Reshaping a minibinder against ribonuclease P protein

The starting design is an 81-residue helical minibinder that rests its second and third helices against the ribonuclease P protein component from Actinomycetota.

Target: MVSLIGRIHLRHDFRRLRREGRTVRRGPLSLIHCPTGSSVRFAYAIPRIVGPAVVRNRVRRRLRAILNELDRQPGGIAPGDYLVRVSQDVAASSYAELEQCLSDAIIAVANHSPFPPKKQLSDEENTS

Starting binder: GVREMLEILREILERIEAEEDLEEAFSDLLEYWFEYEERLDENPDGADGASYRRIVDMIERMMEIAGRKMEEAEDEEDADQ

In silico complex, binder last:
């Protein structure tokens, strides 16, 4: 498939994220992650202080594009439910800055997950 | 206020029922959900607590509706393609 990133829409999944999720901050991004053993699902919370709907929709589309690219790279994204929250300053960030911040956040939460990315199991061993 | 929030939610529900801008509607609902959950955490027994719980309940139901409709639209796309 071209993209396997799914969507979170059930209330108990959002309550689990809020109650049990691990939060990492990188720049204007806050990433909340609950590991699972199966699929990768994302949701986005973009507060109104970021700007009008046109601006917020653009931010969401940029984050989604970055995540789709990251999912296509070797190793992909560790299984789990993810919530991306952003601060007011997100609109001032370049695409490259957002990509770096989001990638760093995803790597950080994966280091604490019992379910490593399916394709990246050997990347940490390659420099021996 | 609460009355203004209910009007906003009604307008979002109309878009969800028309299946217009579902992803934007879902994102807006999720933002409000976090906002009101934080208000309840900060003052659960305040004067507006019961109203905030009803708002959170409504938001959660609307997110489930929008999510189901997005999932159905994705299924229809696969079948038509």
């Amino acid at each position: 498939m071209v993209s396997l990133i799914g969507r979170i829409h059930l209330r108990h999944d959002f309550r689990r994220l809020r109650r049990e999720g691990r939060t990492v901050r990188r720049g204007p991004l806050s990433l909340i992650h609950c590991p699972t053993g199966s699929s990768v699902r994302f949701a986005y919370a973009i507060p109104r202080i970021v700007g009008p709907a046109v601006v917020r929709n653009r931010v969401r589309r940029r984050l989604r594009a970055i995540l789709n690219e990251l999912d296509r790279q070797p190793g992909g994204i560790a299984p789990g439910d993810y919530l991306v929250r952003v601060s007011q300053d997100v609109a001032a960030s370049s695409y490259a800055e957002l990509e770096q911040c989001l990638s760093d956040a995803i790597i950080a939460v994966a280091n604490h997950s019992p379910f490593p990315p399916k394709k990246q199991l050997s990347d940490e061993e390659n420099t021996s | 206020g609460v009355r203004e929030m209910l009007e906003i939610l009604r307008e979002i529900l109309e878009r969800i029922e028309a299946e217009e801008d579902l992803e934007e509607a879902f994102s807006d609902l999720l933002e409000y959900w976090f906002e009101y959950e934080e208000r309840l955490d900060e003052n659960p027994d305040g004067a507006d607590g019961a109203s905030y719980r009803r708002i959170v309940d409504m938001i959660e139901r609307m997110m489930e509706i929008a999510g189901r409709k997005m999932e159905e639209a994705e299924d229809e796309e696969d079948a038509d393609q």

Helix 2 lies across the target's F14 and the strand residues A45, L83 and R85, while helix 3 runs past the target's R7, R11 and R15. Acidic side chains on both helices pair with target arginines. All structures and outcomes here are computed, and no affinity has been measured. Each variant mutates the binder and is compared with the current lead, initially the starting design.

1. What does E60->L + M63->L do in helix 3? It is predicted to be helpful, and becomes the current lead. E60 lay against the target's R11 and formed a salt bridge with its R15. L60 gives up the charge but touches both arginines and the target's F14, which L63 also meets more fully than M63 did. Better nonpolar cover around that ring may explain the gain, though the two mutations cannot be separated.

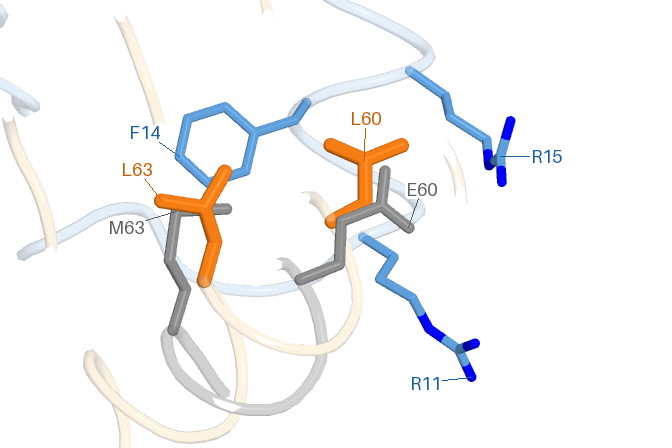
E60->L + M63->L beside the target's R11, F14 and R15, with old side chains gray, new ones orange and target residues blue. Only one of the repeated predictions is pictured each time, with dashes for its possible hydrogen bonds; the text goes by what most predictions agree on, which may be fewer bonds.

2. How does R15->Q + L30->F fare? The pair is predicted to be very harmful and is dropped. Q15 removes a positive charge from near the target's R48, and F30 keeps leucine's contacts with the target's F14 and A45 while adding A43 and L83. Neither change looks damaging, but the binder's E64 loses a backbone hydrogen bond to the target's H9, so the larger ring may be shifting the binder.

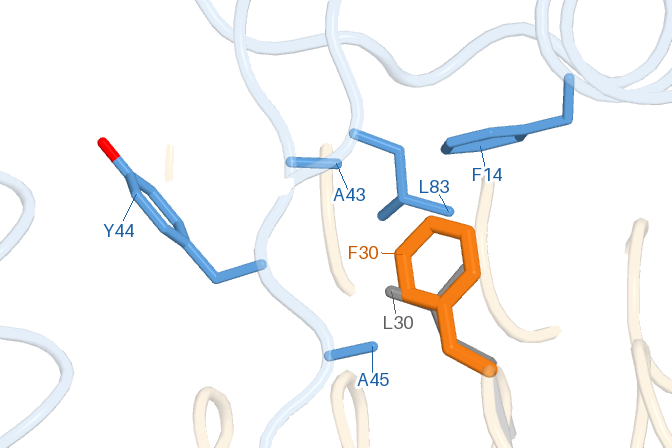
L30->F with the target's F14, A43, Y44, A45 and L83.

3. What comes of E20->D + E37->N? This variant is predicted to be helpful and takes over as the current lead. Loop position 20 has no lasting target contact with either residue. In helix 2, N37 loses glutamate's salt bridge to the target's R18 but still lies against it and hydrogen bonds to it. A neutral polar group appears sufficient here, although the contacts do not explain the improvement.

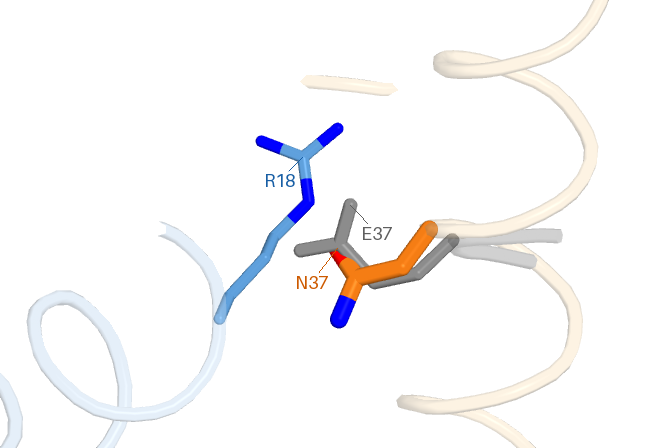
E37->N next to the target's R18.

4. What happens with L30->F + L60->F? The combination is predicted to be very harmful and is discarded. L30 sat against the target's F14 and A45, and L60 against its R11, F14 and R15. With both enlarged, no reliable binding arrangement emerges. Crowding around F14 is plausible, but there are no new contacts to check that against.

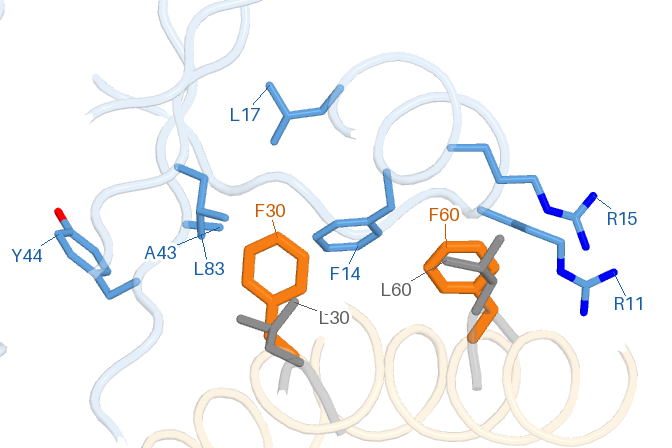
L30->F + L60->F with the target's R11, F14, R15, L17, A43, Y44 and L83.

5. What about E23->V + G67->H? This is predicted to be very harmful, and the current lead stays. E23 formed salt bridges with the target's R7, R60 and R64, while G67 only grazed its R7 and H9. The variant cannot be placed on the target with confidence. Losing the acid, adding bulk in place of glycine, or both could be responsible.

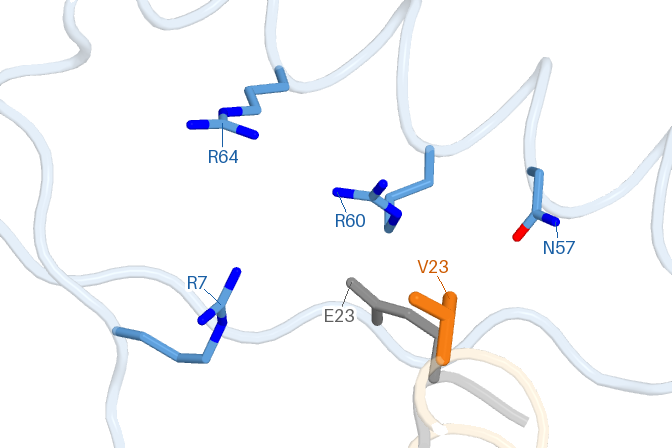
E23->V among the target's R7, N57, R60 and R64.

6. How does helix 2 respond to E23->T + D28->N? The change is predicted to be very harmful and is not kept. T23 still touches the target's R60, and N28 its R48, but the salt bridges of both positions vanish. Both variants that remove E23 fare badly, suggesting that its arginine cluster needs a negative charge, though each carries a second mutation.

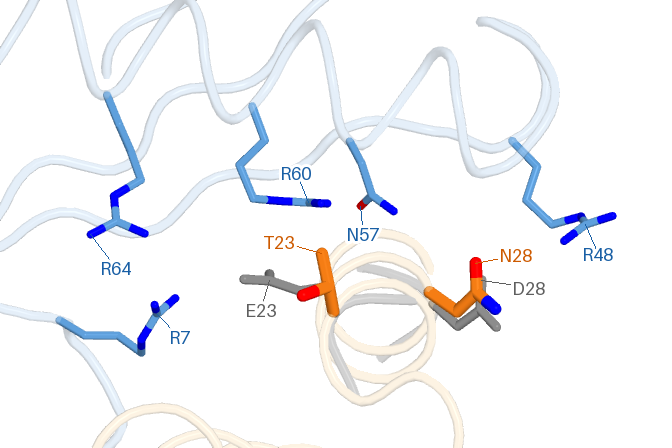
E23->T + D28->N with the target's R7, R48, N57, R60 and R64.

7. What is the effect of F34->L + E71->D? It is predicted to be harmless, with no gain, so the current lead stands. L34 holds on to the target's L83 and R85 but no longer reaches I32. D71 turns a simple contact with the target's R7 into a salt bridge, while the binder's E23 loses its bridge to R60. These changes may offset one another.

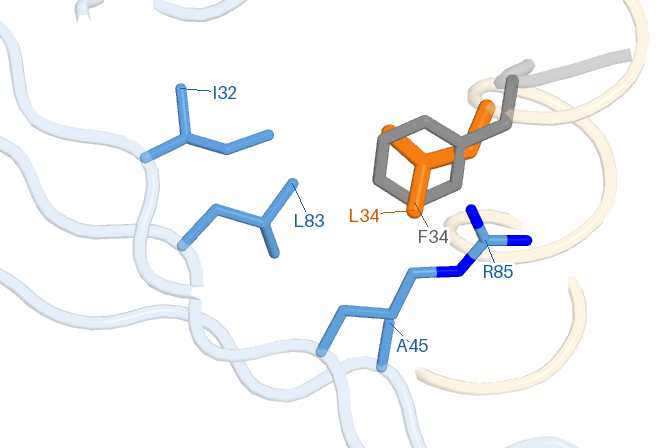
F34->L near the target's I32, A45, L83 and R85.

8. Where does F34->Y + L60->G leave the design? The variant is predicted to be very harmful and is set aside. Y34 keeps the target's L83 and R85 and loses I32, as leucine did harmlessly. G60, however, gives up the target's F14 and R15 and hardly reaches R11, and neighboring helix 3 contacts fall away. The missing side chain, along with glycine's poor helix propensity, is the likelier cause.

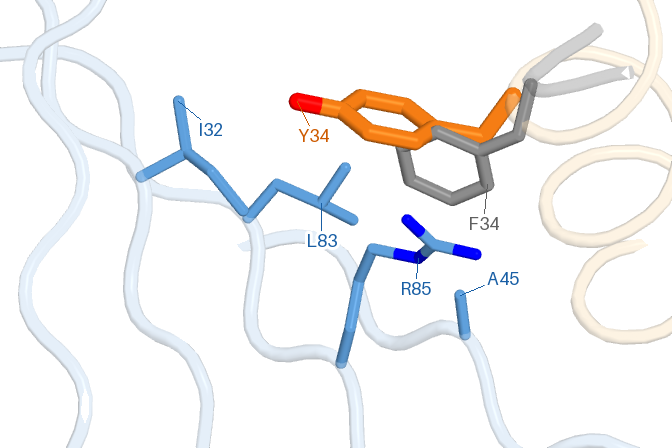
F34->Y near the target's I32, A45, L83 and R85.

9. What follows from E31->V + F34->L? The pair is predicted to be helpful and is carried forward as the current lead. E31 touched the target's P47, whereas V31 fits against A45, I46 and P47, a nonpolar stretch suited to a small hydrophobic group. L34 again contacts the target's L83 and R85, and the binder's E38 gains a salt bridge to R85. Since F34->L brought no gain in variant 7, valine probably contributes, alone or together with leucine.

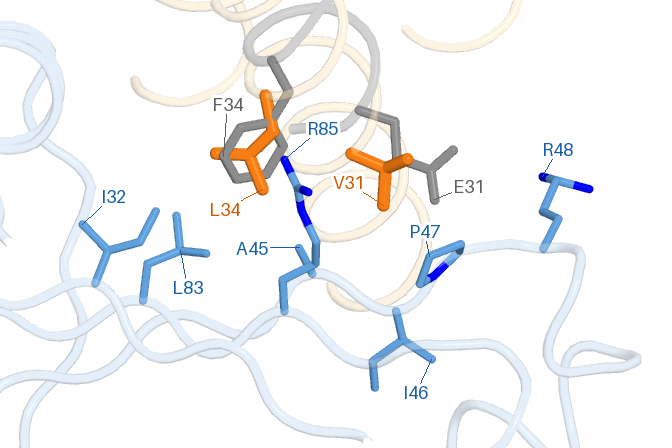
E31->V + F34->L with the target's I32, A45, I46, P47, R48, L83 and R85.

10. What does A25->V + M70->I change? It is predicted to be harmless and leaves the current lead in place. Position 25 makes no steady target contact either way, and I70 rests against the target's R7 as methionine did. Either nonpolar side chain seems adequate there.

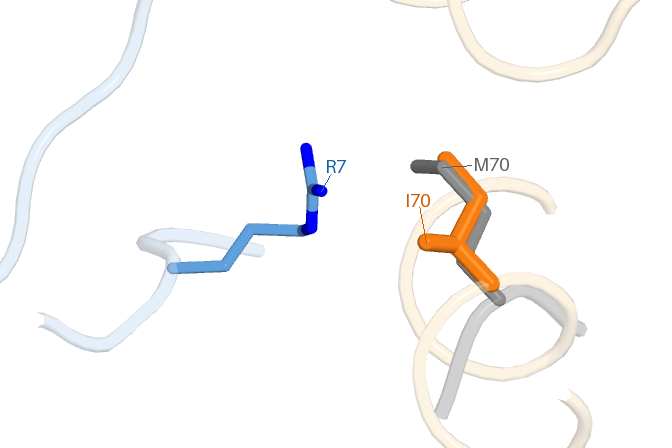
M70->I beside the target's R7.

11. How does D28->G + E38->H turn out? These mutations are predicted to be harmless, but are not adopted. Salt bridges from D28 to the target's R48 and from E38 to its R85 both disappear, while the binder's S27 gains a hydrogen bond to the backbone of the target's Y44. These bridges look dispensable, which points further toward E23 as the costly loss in variant 6.

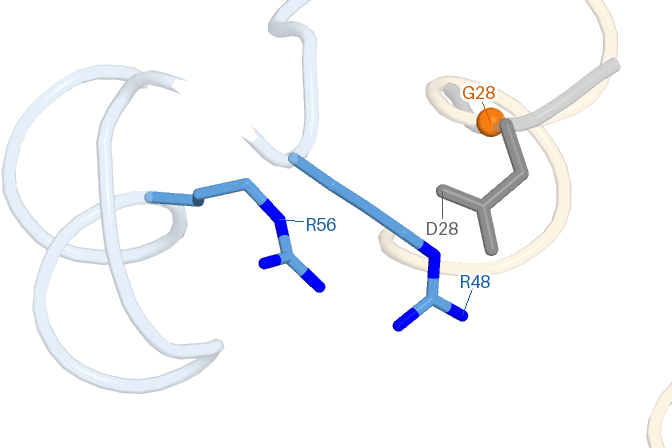
D28->G with the target's R48 and R56.

12. What results from W33->Y + L63->F? The variant is predicted to be very harmful and is rejected. Y33 keeps the target's F14 and R18 and adds a hydrogen bond to the F14 backbone, but loses tryptophan's reach to L83. F63 touches F14 as leucine did, yet the binder's L60 loses that contact. Either the smaller ring at 33 or the bulkier one at 63 could disturb the fit.

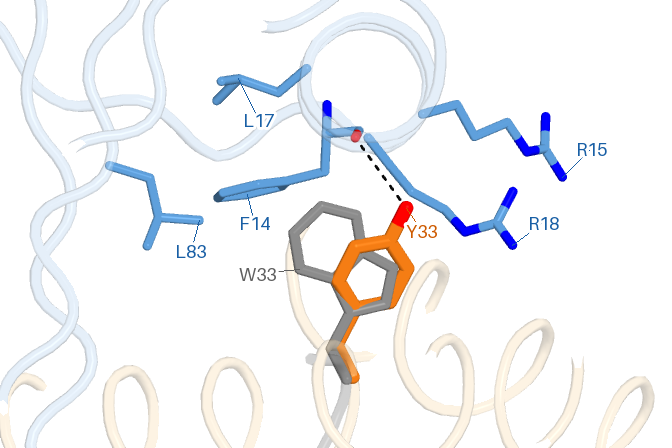
W33->Y with the target's F14, R15, L17, R18 and L83.

13. What does helix 3 make of A50->D + V56->I? The pair is predicted to be harmless, and the current lead is unchanged. Neither position has a lasting target contact before or after, so the added acid finds no arginine partner.

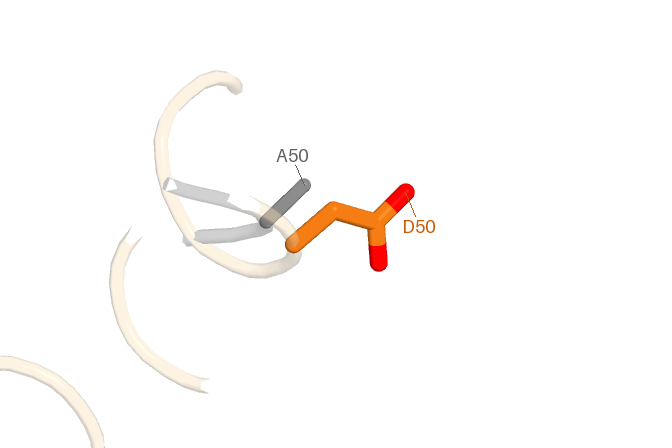
A50->D, with no target residue near enough to be drawn.

14. What happens under L30->A + R61->E? This is predicted to be harmless, without displacing the current lead. A30 keeps the target's A45 but loses F14 and A43. Replacing R61 removes a like charge beside the target's R11, yet E61 scarcely reaches that arginine. Position 30 seems to accept shrinking more readily than enlargement.

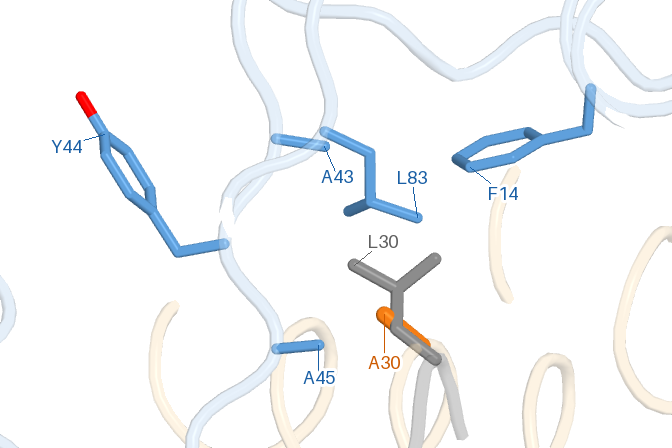
L30->A with the target's F14, A43, Y44, A45 and L83.

15. How does R15->Q + N37->F compare? It is predicted to be harmful and is left behind. Q15 again removes the like charge near the target's R48. F37 lies against the target's R18 but cannot make asparagine's hydrogen bond. That loss may matter, although Q15 also appears in variant 2 and cannot be cleared of blame.

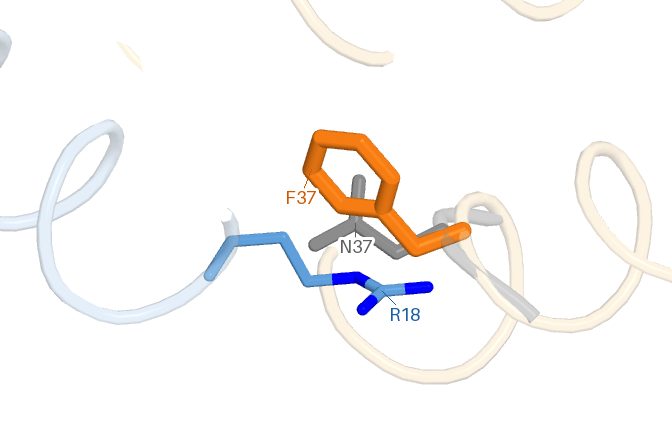
N37->F next to the target's R18.

16. What difference does E42->A + V56->I make? The mutations are predicted to be harmless and are not retained. Old and new side chains alike lack steady target contacts, which fits the unchanged outcome.

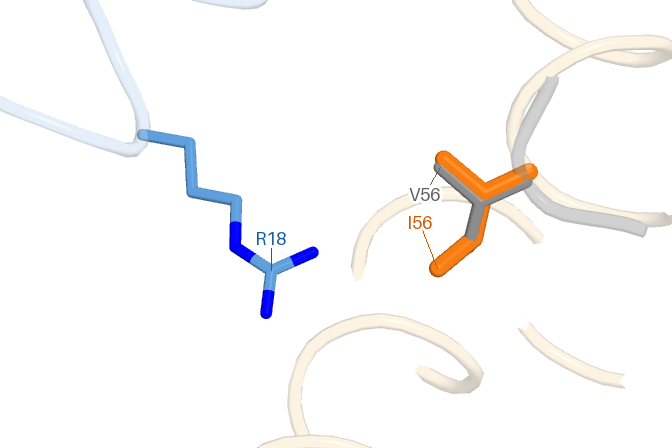
V56->I with the target's R18.

17. What does L30->A + D57->E bring? This variant is predicted to be harmless, so the current lead remains. A30 again touches only the target's A45, and E57 preserves aspartate's salt bridge to the target's R15. Either acid appears to serve, and leucine at 30 again looks optional.

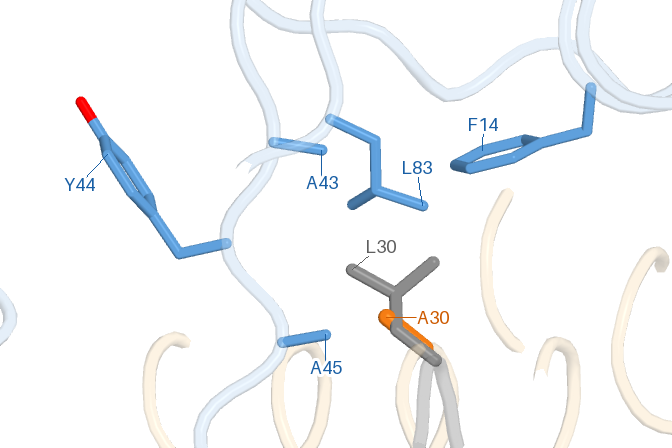
L30->A with the target's F14, A43, Y44, A45 and L83.

The best design overall is variant 9, which carries E20->D + E31->V + F34->L + E37->N + E60->L + M63->L. Its interface is confidently modelled and is predicted to be far better than that of the starting design.

Final binder: GVREMLEILREILERIEAEDDLEEAFSDLLVYWLEYNERLDENPDGADGASYRRIVDMILRMLEIAGRKMEEAEDEEDADQ

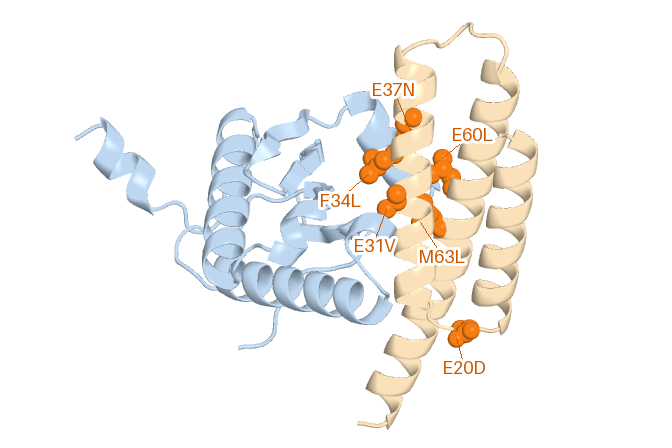
The final complex, with the target pale blue, the binder pale orange and side chains that differ from the start as orange spheres.

So what does this target want from a binder? The predictions favor a fitted nonpolar center bordered by acids, with the caution that every mutation was tested in a pair. The binder's F26, W33, L60 and L63 surround the target's F14. A small hydrophobic residue at binder position 31 suits the target's A45, I46 and P47, and leucine at 34 is enough for L83 and R85.

Among the polar positions, the predictions favor keeping the binder's E23 against the target's R7, R60 and R64, and a hydrogen-bonding side chain such as asparagine at 37 against R18. The binder's D41, D57, E64 and E74 also pair with arginines, though their charges were never removed. The acids at 28 and 38 appear expendable.

The changes to avoid are those found in variants predicted to be harmful, chiefly phenylalanine at binder positions 30, 37, 60 or 63, glycine at 60, and replacement of W33 or E23. Removing the binder's R15 is also suspect, despite its like charge near the target's R48.